Scientist: The target is a SnoaL-like protein from Actinomycetes, possibly one domain of it: MTAVHPNVETLRAVYRDLTCIGDHLDEHAVLHPATRAVDPDAGEVRGAAAVQRWEVDLVDSTDATLVMDVQHITANDHFGAVLGTLRARFGDQEFTEAFCGLWRFRDGRIVEHWENIYDPRRLAAIASADRRSG

The starting minibinder is: QLLSKKEIEKLAEKFAKADEDDDDDEDREPFVEFMQNIFKRLLQMREIGDSEDAKELIDEIFEIIKNVFEVRAEEESQ

The two are predicted to dock like this:
């Protein structure tokens, strides 16, 4: 009998619905956005409430079209990784990119998350164009 | 097996050469930057992990990512 690690179950739930991440966050959790790779002024997202809002805002910016197709998932008590394909629509623009989410856990809670996406420059450009539709 | 920063950069360059469509970047494809950022982060995470289990998971993640993306690079170079 093979038990699935609780942190793997957490990651499955989070990638199924990002707005549920708050149930699993440590109070002092930190998220490192994918756009940090192209924006040296991009800050960290610190604290469970801020991280939760970040994920809700992401889903809302896609008008709830965001789908994260998980291809590989692994985790233990300390770390986790999720590889897959992100699909979303931002306004009229389709967005399909490989992603790799890296995760740190402590006592079954998410303490740190690093977002990585294939081409963060495209995501940054879409975010700028989305401001115009305001 | 833990890969050094030079080995990670070497893998990323191999993948960039397998992709012959040079648009307007200086030597860096999005794929190369994507892989370098991931491998660099994994090395840093491995240093944070102070238990054998933590380091073993990071090494497993290295292998998963390497296999998924090296197979893709080889297929493109044929």
């Amino acid at each position: 009998m093979t038990a699935v690690h609780p942190n793997v179950e957490t990651l499955r739930a989070v990638y199924r619905d990002l707005t549920c991440i708050g149930d699993h966050l440590d109070e002092h959790a930190v998220l490192h956005p994918a756009t940090r790779a192209v924006d040296p002024d991009a800050g960290e997202v610190r604290g469970a409430a801020a991280v939760q809002r970040w994920e809700v805002d992401l889903v809302d910016s896609t008008d709830a079209t965001l789908v994260m197709d998980v291809q590989h998932i692994t985790a233990n008590d300390h770390f986790g990784a999720v590889l897959g394909t992100l699909r979303a629509r931002f306004g009229d623009q389709e967005f399909t990119e490989a992603f790799c989410g890296l995760w740190r856990f402590r006592d079954g809670r998410i303490v740190e998350h690093w977002e990585n996406i294939y081409d963060p420059r495209r995501l940054a450009a879409i975010a700028s164009a989305d401001r115009r539709s305001g | 097996q833990l890969l050094s920063k030079k080995e990670i950069e070497k893998l990323a360059e191999k993948f960039a050469k397998a992709d012959e469509d040079d648009d307007d970047d200086e030597d860096r494809e999005p794929f190369v930057e994507f892989m370098q950022n991931i491998f660099k982060r994994l090395l840093q995470m491995r240093e944070i992990g102070d238990s054998e289990d933590a380091k073993e998971l990071i090494d497993e993640i290295f292998e998963i990512i390497k296999n998924v993306f090296e197979v893709r690079a080889e297929e493109e170079s044929q």

Colleague: All structures and effects on binding here come from computer prediction, not laboratory measurement.

Scientist: What affinity change is expected from P to K at position 30 and I to L at position 61?

Colleague: A predicted increase. Binder K30 keeps proline's contacts with target Y118 and D119 and adds a salt bridge to D119. Binder L61 rests against target T74 and A81, as isoleucine does. The charge pair plausibly helps, though neither mutation is tested alone. Both carry forward into the best design so far.

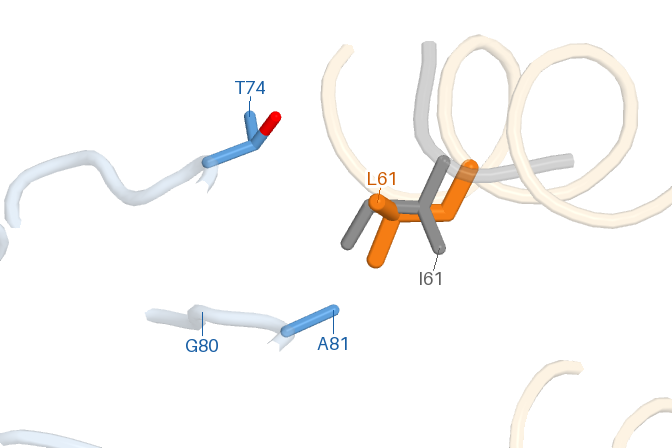
I to L at position 61 near target T74, G80 and A81, with the old side chain gray, the new orange and target residues blue. Dashes in these pictures mark polar contacts in a single prediction; some don't hold up in repeat predictions, and the text doesn't count them.

Scientist: I need at least a match for that design. Does D to T at position 27, F to I at position 31 and E to R at position 33 clear the bar?

Colleague: No, it is predicted to fall far short. In helix 2, T27 loses the backbone hydrogen bond to target Y118, although I31 still touches that ring. R33 turns a salt bridge with target R121 into a meeting of positive charges, a likely cost.

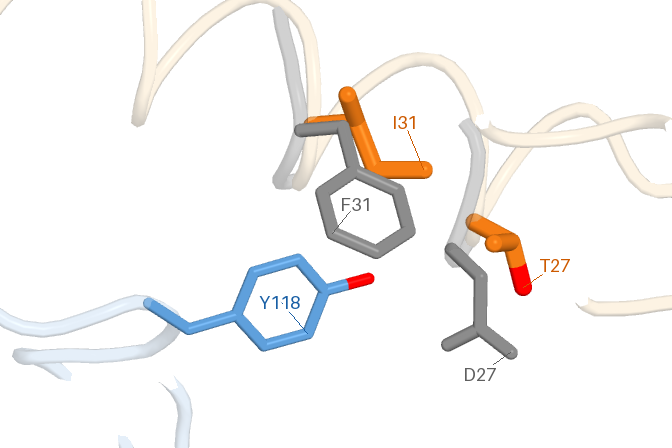
D to T at position 27 and F to I at position 31, beside target Y118.

Scientist: Your verdict on R to D at position 41 with I to E at position 48: help, hindrance or neither?

Colleague: A hindrance, the model says. Binder D41 replaces a like-charge encounter with target R36 by a salt bridge, and hydrogen bonds to target N116. Binder E48 pairs with target R104, but gives up hydrophobic contact with target F79 and sits near the target's acidic E112. Those costs may outweigh the new bridges.

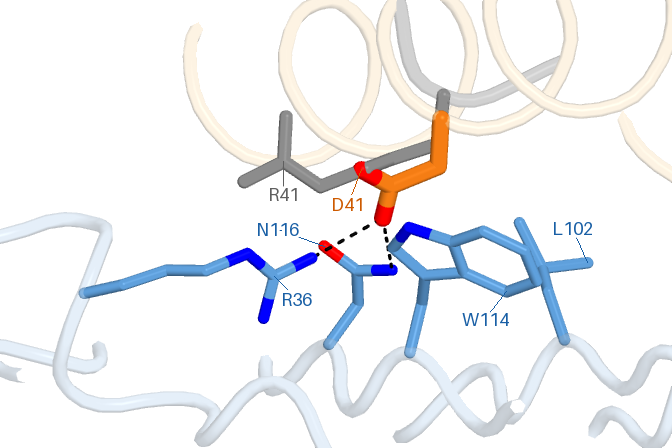
R to D at position 41, with target R36, L102, W114 and N116.

Scientist: How should affinity respond to L to T at position 42, A to L at position 54 and R to Y at position 72?

Colleague: With a large predicted drop, and a different pose. Binder position 42 moves from target L102 to L83, and L54 loses alanine's contacts with target H78 and F79. Binder Y72 lands at target F79, far from arginine's hydrogen bonds with target Q71, G84 and T85. Such a rearrangement obscures the cause.

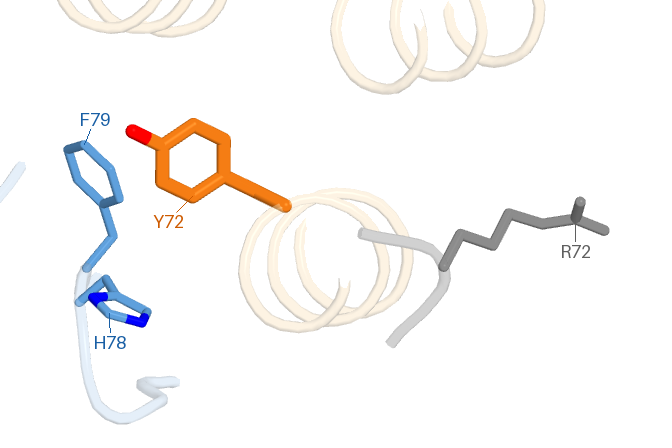
R to Y at position 72, with target H78 and F79 and the old binder laid onto the new pose.

Scientist: Does F to I at position 31 with I to M at position 65 match the best design so far?

Colleague: No, it ranks far lower in prediction. Binder I31 still meets target Y118, but M65, in helix 3, only grazes L83 and C100 on the target's strands. Flexible methionine may fill that spot less well, though I31 features in an earlier loss too.

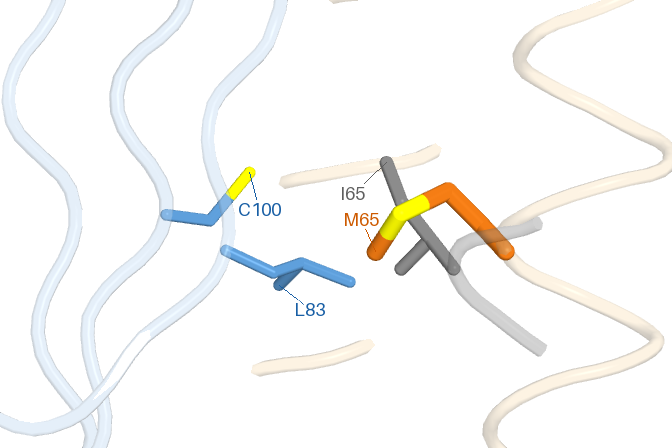
I to M at position 65, beside target L83 and C100.

Scientist: Do D to Y at position 27, F to V at position 34 and R to T at position 72 help or hinder?

Colleague: They are predicted to hinder greatly, and the binder cannot be placed reliably. The original F34 spans target A98, F99, N116, I117 and Y118, probably too much for a small valine to cover. The hydrogen bonds of binder D27 and R72 are also at stake.

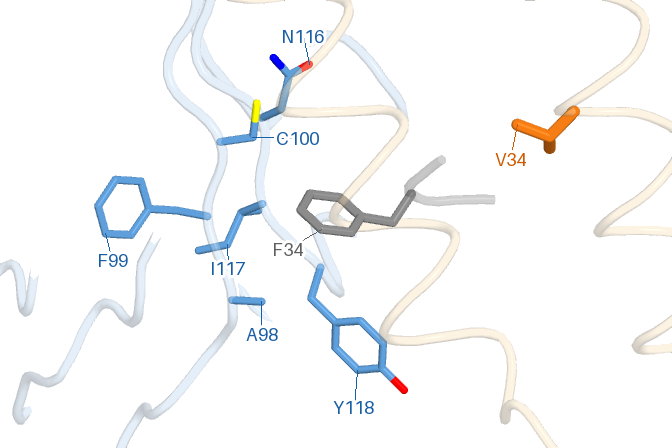
F to V at position 34, laid onto the earlier pose, with target A98, F99, C100, N116, I117 and Y118.

Scientist: What is the expected effect of R to E at position 41, M to P at position 45 and R to E at position 72?

Colleague: Weaker predicted binding, with a shifted pose. Binder E41 gains a salt bridge to target R36. However, P45 loses methionine's contacts with target F79, L102 and W114, and binder E72 finds no lasting partner. Proline may also distort helix 2, since it lacks a backbone hydrogen to donate.

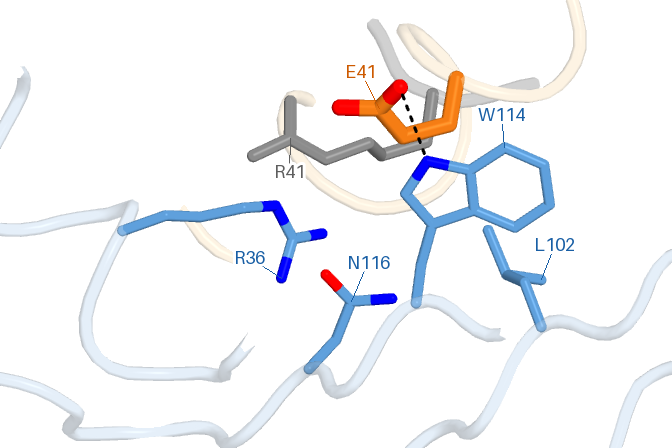
R to E at position 41, with target R36, L102, W114 and N116.

Scientist: Is a variant with D to Y at position 27, K to W at position 30 and I to Q at position 48 at least as good as the best design so far?

Colleague: No, it is computed to be much worse, with no dependable placement. Tryptophan cannot reproduce K30's salt bridge to target D119, and glutamine is more polar than I48, which lies against target F79 and R104. Tyrosine also replaces D27's hydrogen-bonding role at target Y118 with a bulky ring. Any could contribute.

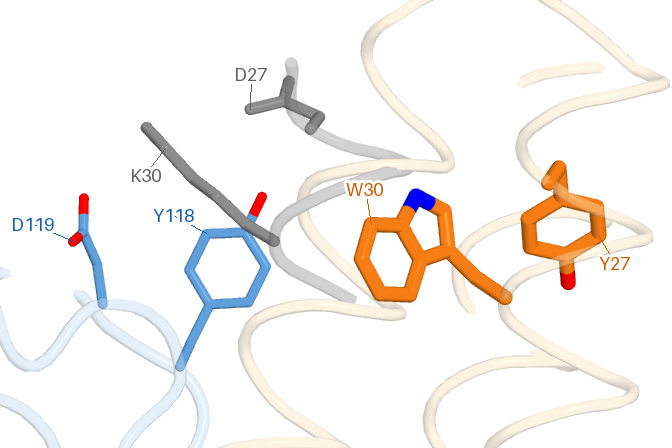
K to W at position 30 and D to Y at position 27, laid onto the earlier pose, with target Y118 and D119.

Scientist: How do you judge R to H at position 41 with R to Y at position 72?

Colleague: A major predicted hindrance, with the binding arrangement left uncertain. Histidine should ease the repulsion from target R36, but tyrosine may be unable to reproduce binder R72's hydrogen bonds. Without a trustworthy structure, that remains a guess.

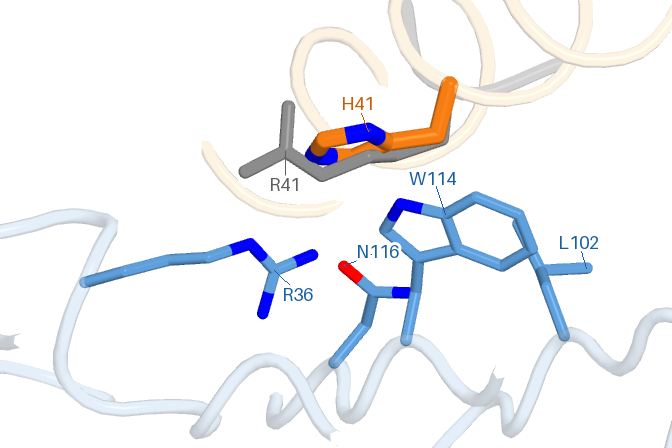
R to H at position 41, with target R36, L102, W114 and N116.

Scientist: Where should affinity go with F to Y at position 34 and R to W at position 72?

Colleague: Sharply down, by prediction. Neither new ring holds a contact with the target, and binder K30 loses its packing against target D119. The patch beneath binder F34 may lack room for a hydroxyl, but losing R72's hydrogen bonds could matter as much.

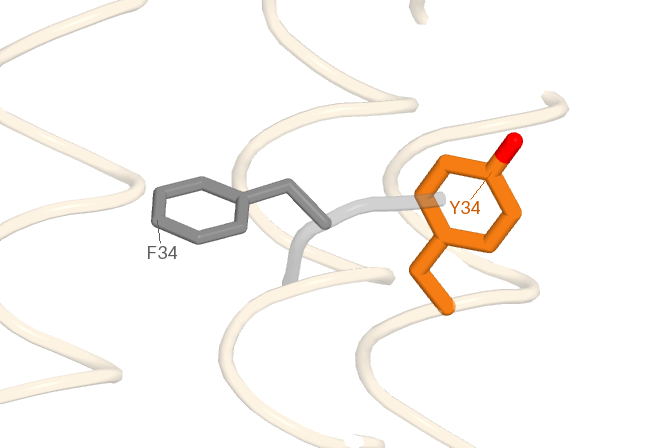
F to Y at position 34, with the old binder laid onto the new pose and no target residue close enough to draw.

Scientist: Does D to E at position 27, F to Y at position 31 and R to D at position 41 meet the standard of the best design so far?

Colleague: Yes, and it is predicted to surpass it. The longer E27 keeps the backbone hydrogen bond to target Y118 and adds further hydrogen bonding there, while Y31 only brushes that ring. D41 exchanges repulsion for attraction at target R36, bonds to N116, and stays against L102 and W114. Binder Q44 and I48 now engage target W114 too.

D41 also appears in the losing step with E48, so perhaps it needs a hydrophobic residue at 48, though positions 27 and 31 may share the credit. All three mutations carry forward into the new best design so far.

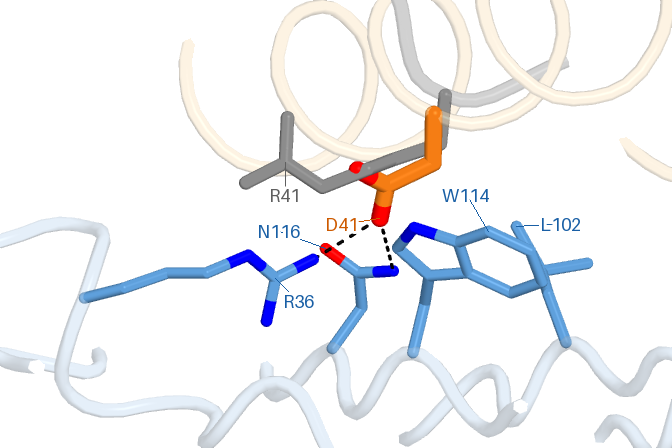
R to D at position 41, with target R36, L102, W114 and N116.

Scientist: Help or hindrance: D to E at position 53 with I to F at position 65?

Colleague: A predicted hindrance. Binder E53 touches target H78, but loses the backbone hydrogen bond to target N76 and approaches the target's negative D77. Binder F65 keeps isoleucine's partners, target L83 and C100, while binder F69 loses L83, perhaps through crowding. The hydrogen bond from binder S51 to target H78 also goes.

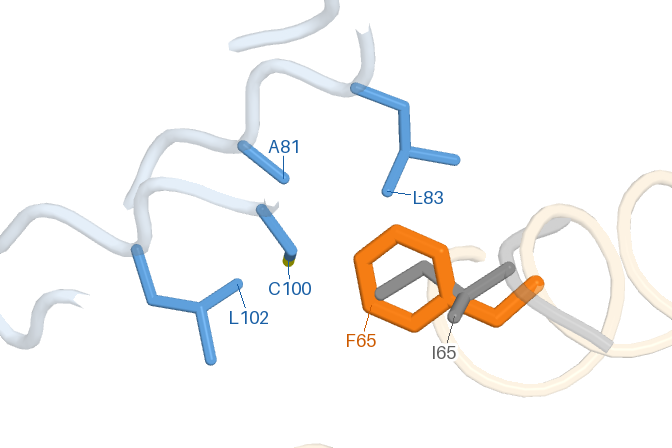
I to F at position 65, with target A81, L83, C100 and L102.

Scientist: What change do you expect from Q to E at position 44, M to I at position 45 and D to E at position 53?

Colleague: A large decrease in modelled affinity. Binder E44 loses glutamine's hydrogen bond to target W114, while I45 keeps methionine's partners, target F79, L102 and W114. Binder E53 retains the bond to target N76 but lies near D77. Binder S51 and A54 both let go of target H78, suggesting a disturbed fit at that loop.

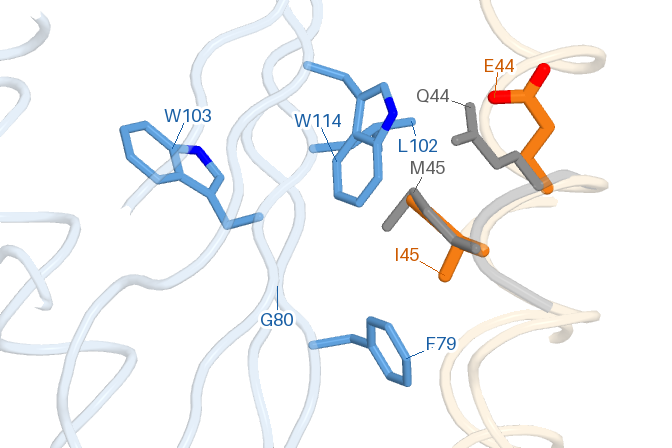
M to I at position 45 and Q to E at position 44, with target F79, G80, L102, W103 and W114.

Scientist: Can G to F at position 49 with D to E at position 53 equal the best design so far?

Colleague: No, the prediction puts it far behind. Binder G49 hardly reaches target F79, whereas F49 contacts H78, F79 and R104, and binder E53 still bonds to target N76. Yet binder S51 loses target H78, and binder D41 loses target L102. Glycine may allow a loop shape that phenylalanine resists.

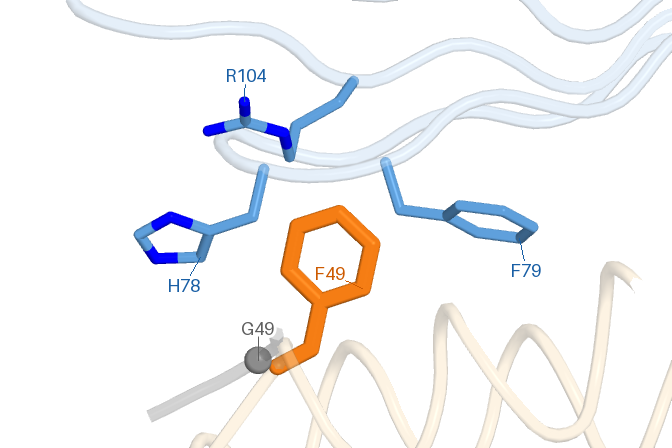
G to F at position 49, with target H78, F79 and R104.

Scientist: And your verdict on G to F at position 49, D to E at position 53 and I to F at position 65 together?

Colleague: A severe hindrance in the model. Here binder F49 makes no stable contact, and E53 only skims target N76 and H78. Binder F65 still meets target L83 and C100, but does not rescue the other two mutations.

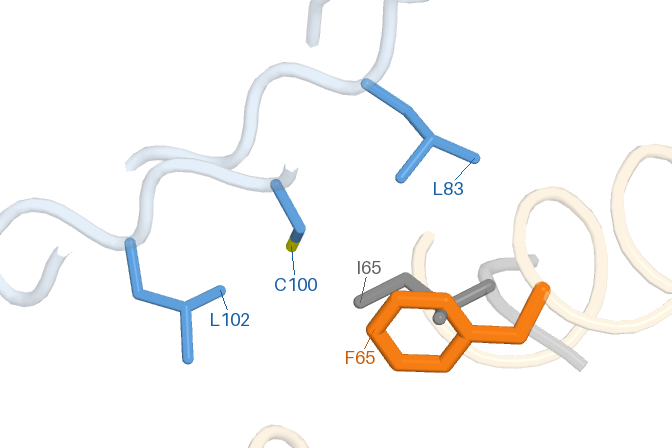
I to F at position 65, with target L83, C100 and L102.

Scientist: What should happen to affinity with E to D at position 7, M to I at position 45 and I to F at position 65?

Colleague: A predicted decrease. Binder position 7, in helix 1, is off the interface either way. I45 keeps methionine's contacts, while F65 holds target L83 but loses C100. Binder S51 and A54 part from target H78, so these hydrophobic swaps may subtly reseat the helices.

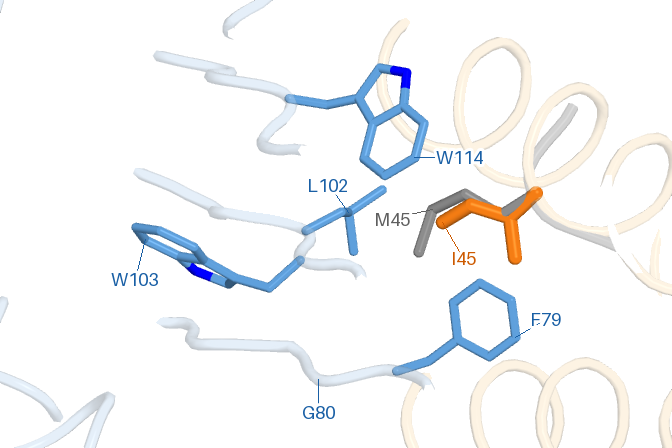
M to I at position 45, with target F79, G80, L102, W103 and W114.

Scientist: Do M to I at position 45 and D to E at position 53 alone clear the bar?

Colleague: No, they are predicted to miss it widely. Binder I45 still reaches target F79, L102 and W114, but E53 loses the bond to target N76, and binder S51 loses target H78. So the earlier loss with this pair does not require the mutation at 44.

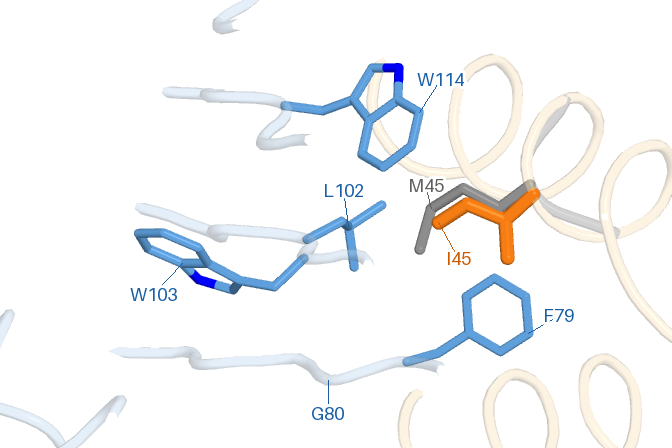
M to I at position 45, with target F79, G80, L102, W103 and W114.

Scientist: Would you call I to L at position 65 with R to F at position 72 a help or a hindrance?

Colleague: A large computed hindrance. Binder L65 keeps target L83 but loses C100, and F72 touches target A98, as arginine now does. Farther off, the hydrogen bonds to target N76 and H78 disappear. The small local changes do not readily explain so big a drop.

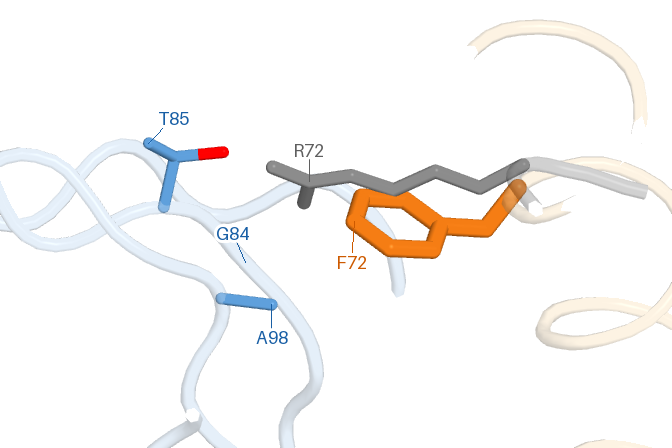
R to F at position 72, with target G84, T85 and A98.

Scientist: What is the expected result of G to F at position 49, I to F at position 65 and E to A at position 76?

Colleague: Much weaker predicted binding. Binder F49 gains contact with target F79 and R104, F65 keeps target L83 and C100, and binder position 76 stays off the interface. Even with binder D53 unchanged, the hydrogen bonds to target N76 and H78 are lost, suggesting that the added bulk unsettles the fit.

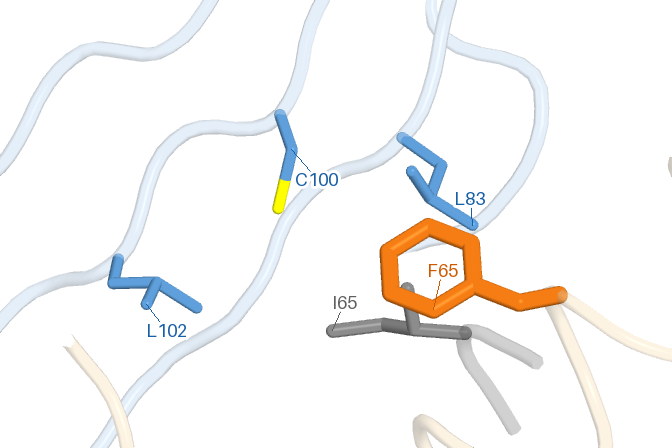
I to F at position 65, with target L83, C100 and L102.

Scientist: Which design is best overall?

Colleague: The one carrying E27, K30, Y31, D41 and L61. It is predicted to bind far better than the start, with a confidently modelled interface.

Its sequence is: QLLSKKEIEKLAEKFAKADEDDDDDEEREKYVEFMQNIFKDLLQMREIGDSEDAKELIDELFEIIKNVFEVRAEEESQ

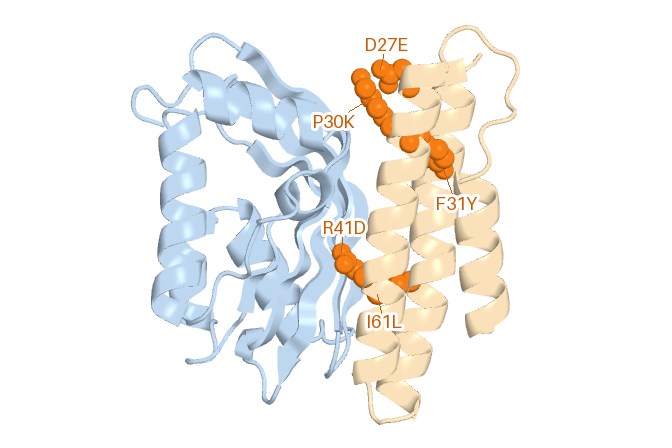
The whole final complex, with the target pale blue, the binder pale orange and side chains that differ from the start as orange spheres.

Scientist: What does this target want from a binder?

Colleague: The predictions favor hydrophobic side chains from helices 2 and 3 lying across the target's strands. Binder F34 covers the patch around target A98, F99 and Y118. Binder I38, L42, M45 and I48 continue across target C100, L102, F79 and W114. Binder A54, L57 and I58 gather at target F79, L61 meets A81, and I65 and F69 cover L83 and C100.

Around that core, they favor matched polar partners: an acid at binder 41 for target R36, lysine at 30 for D119, glutamate at 27 for Y118, and glutamine at 44 for W114. Binder S51 and D53 hydrogen bond to target H78 and N76, and the bond to H78 vanishes in many losing variants.

They disfavor positive charge facing target R121, proline at binder 45, bulk at 49, and replacing binder F34, M45, I48, D53, I65 or R72, even conservatively. Those mutations all come in combinations, so each warning is provisional. An added contact or salt bridge seems worthwhile only when the surrounding fit survives.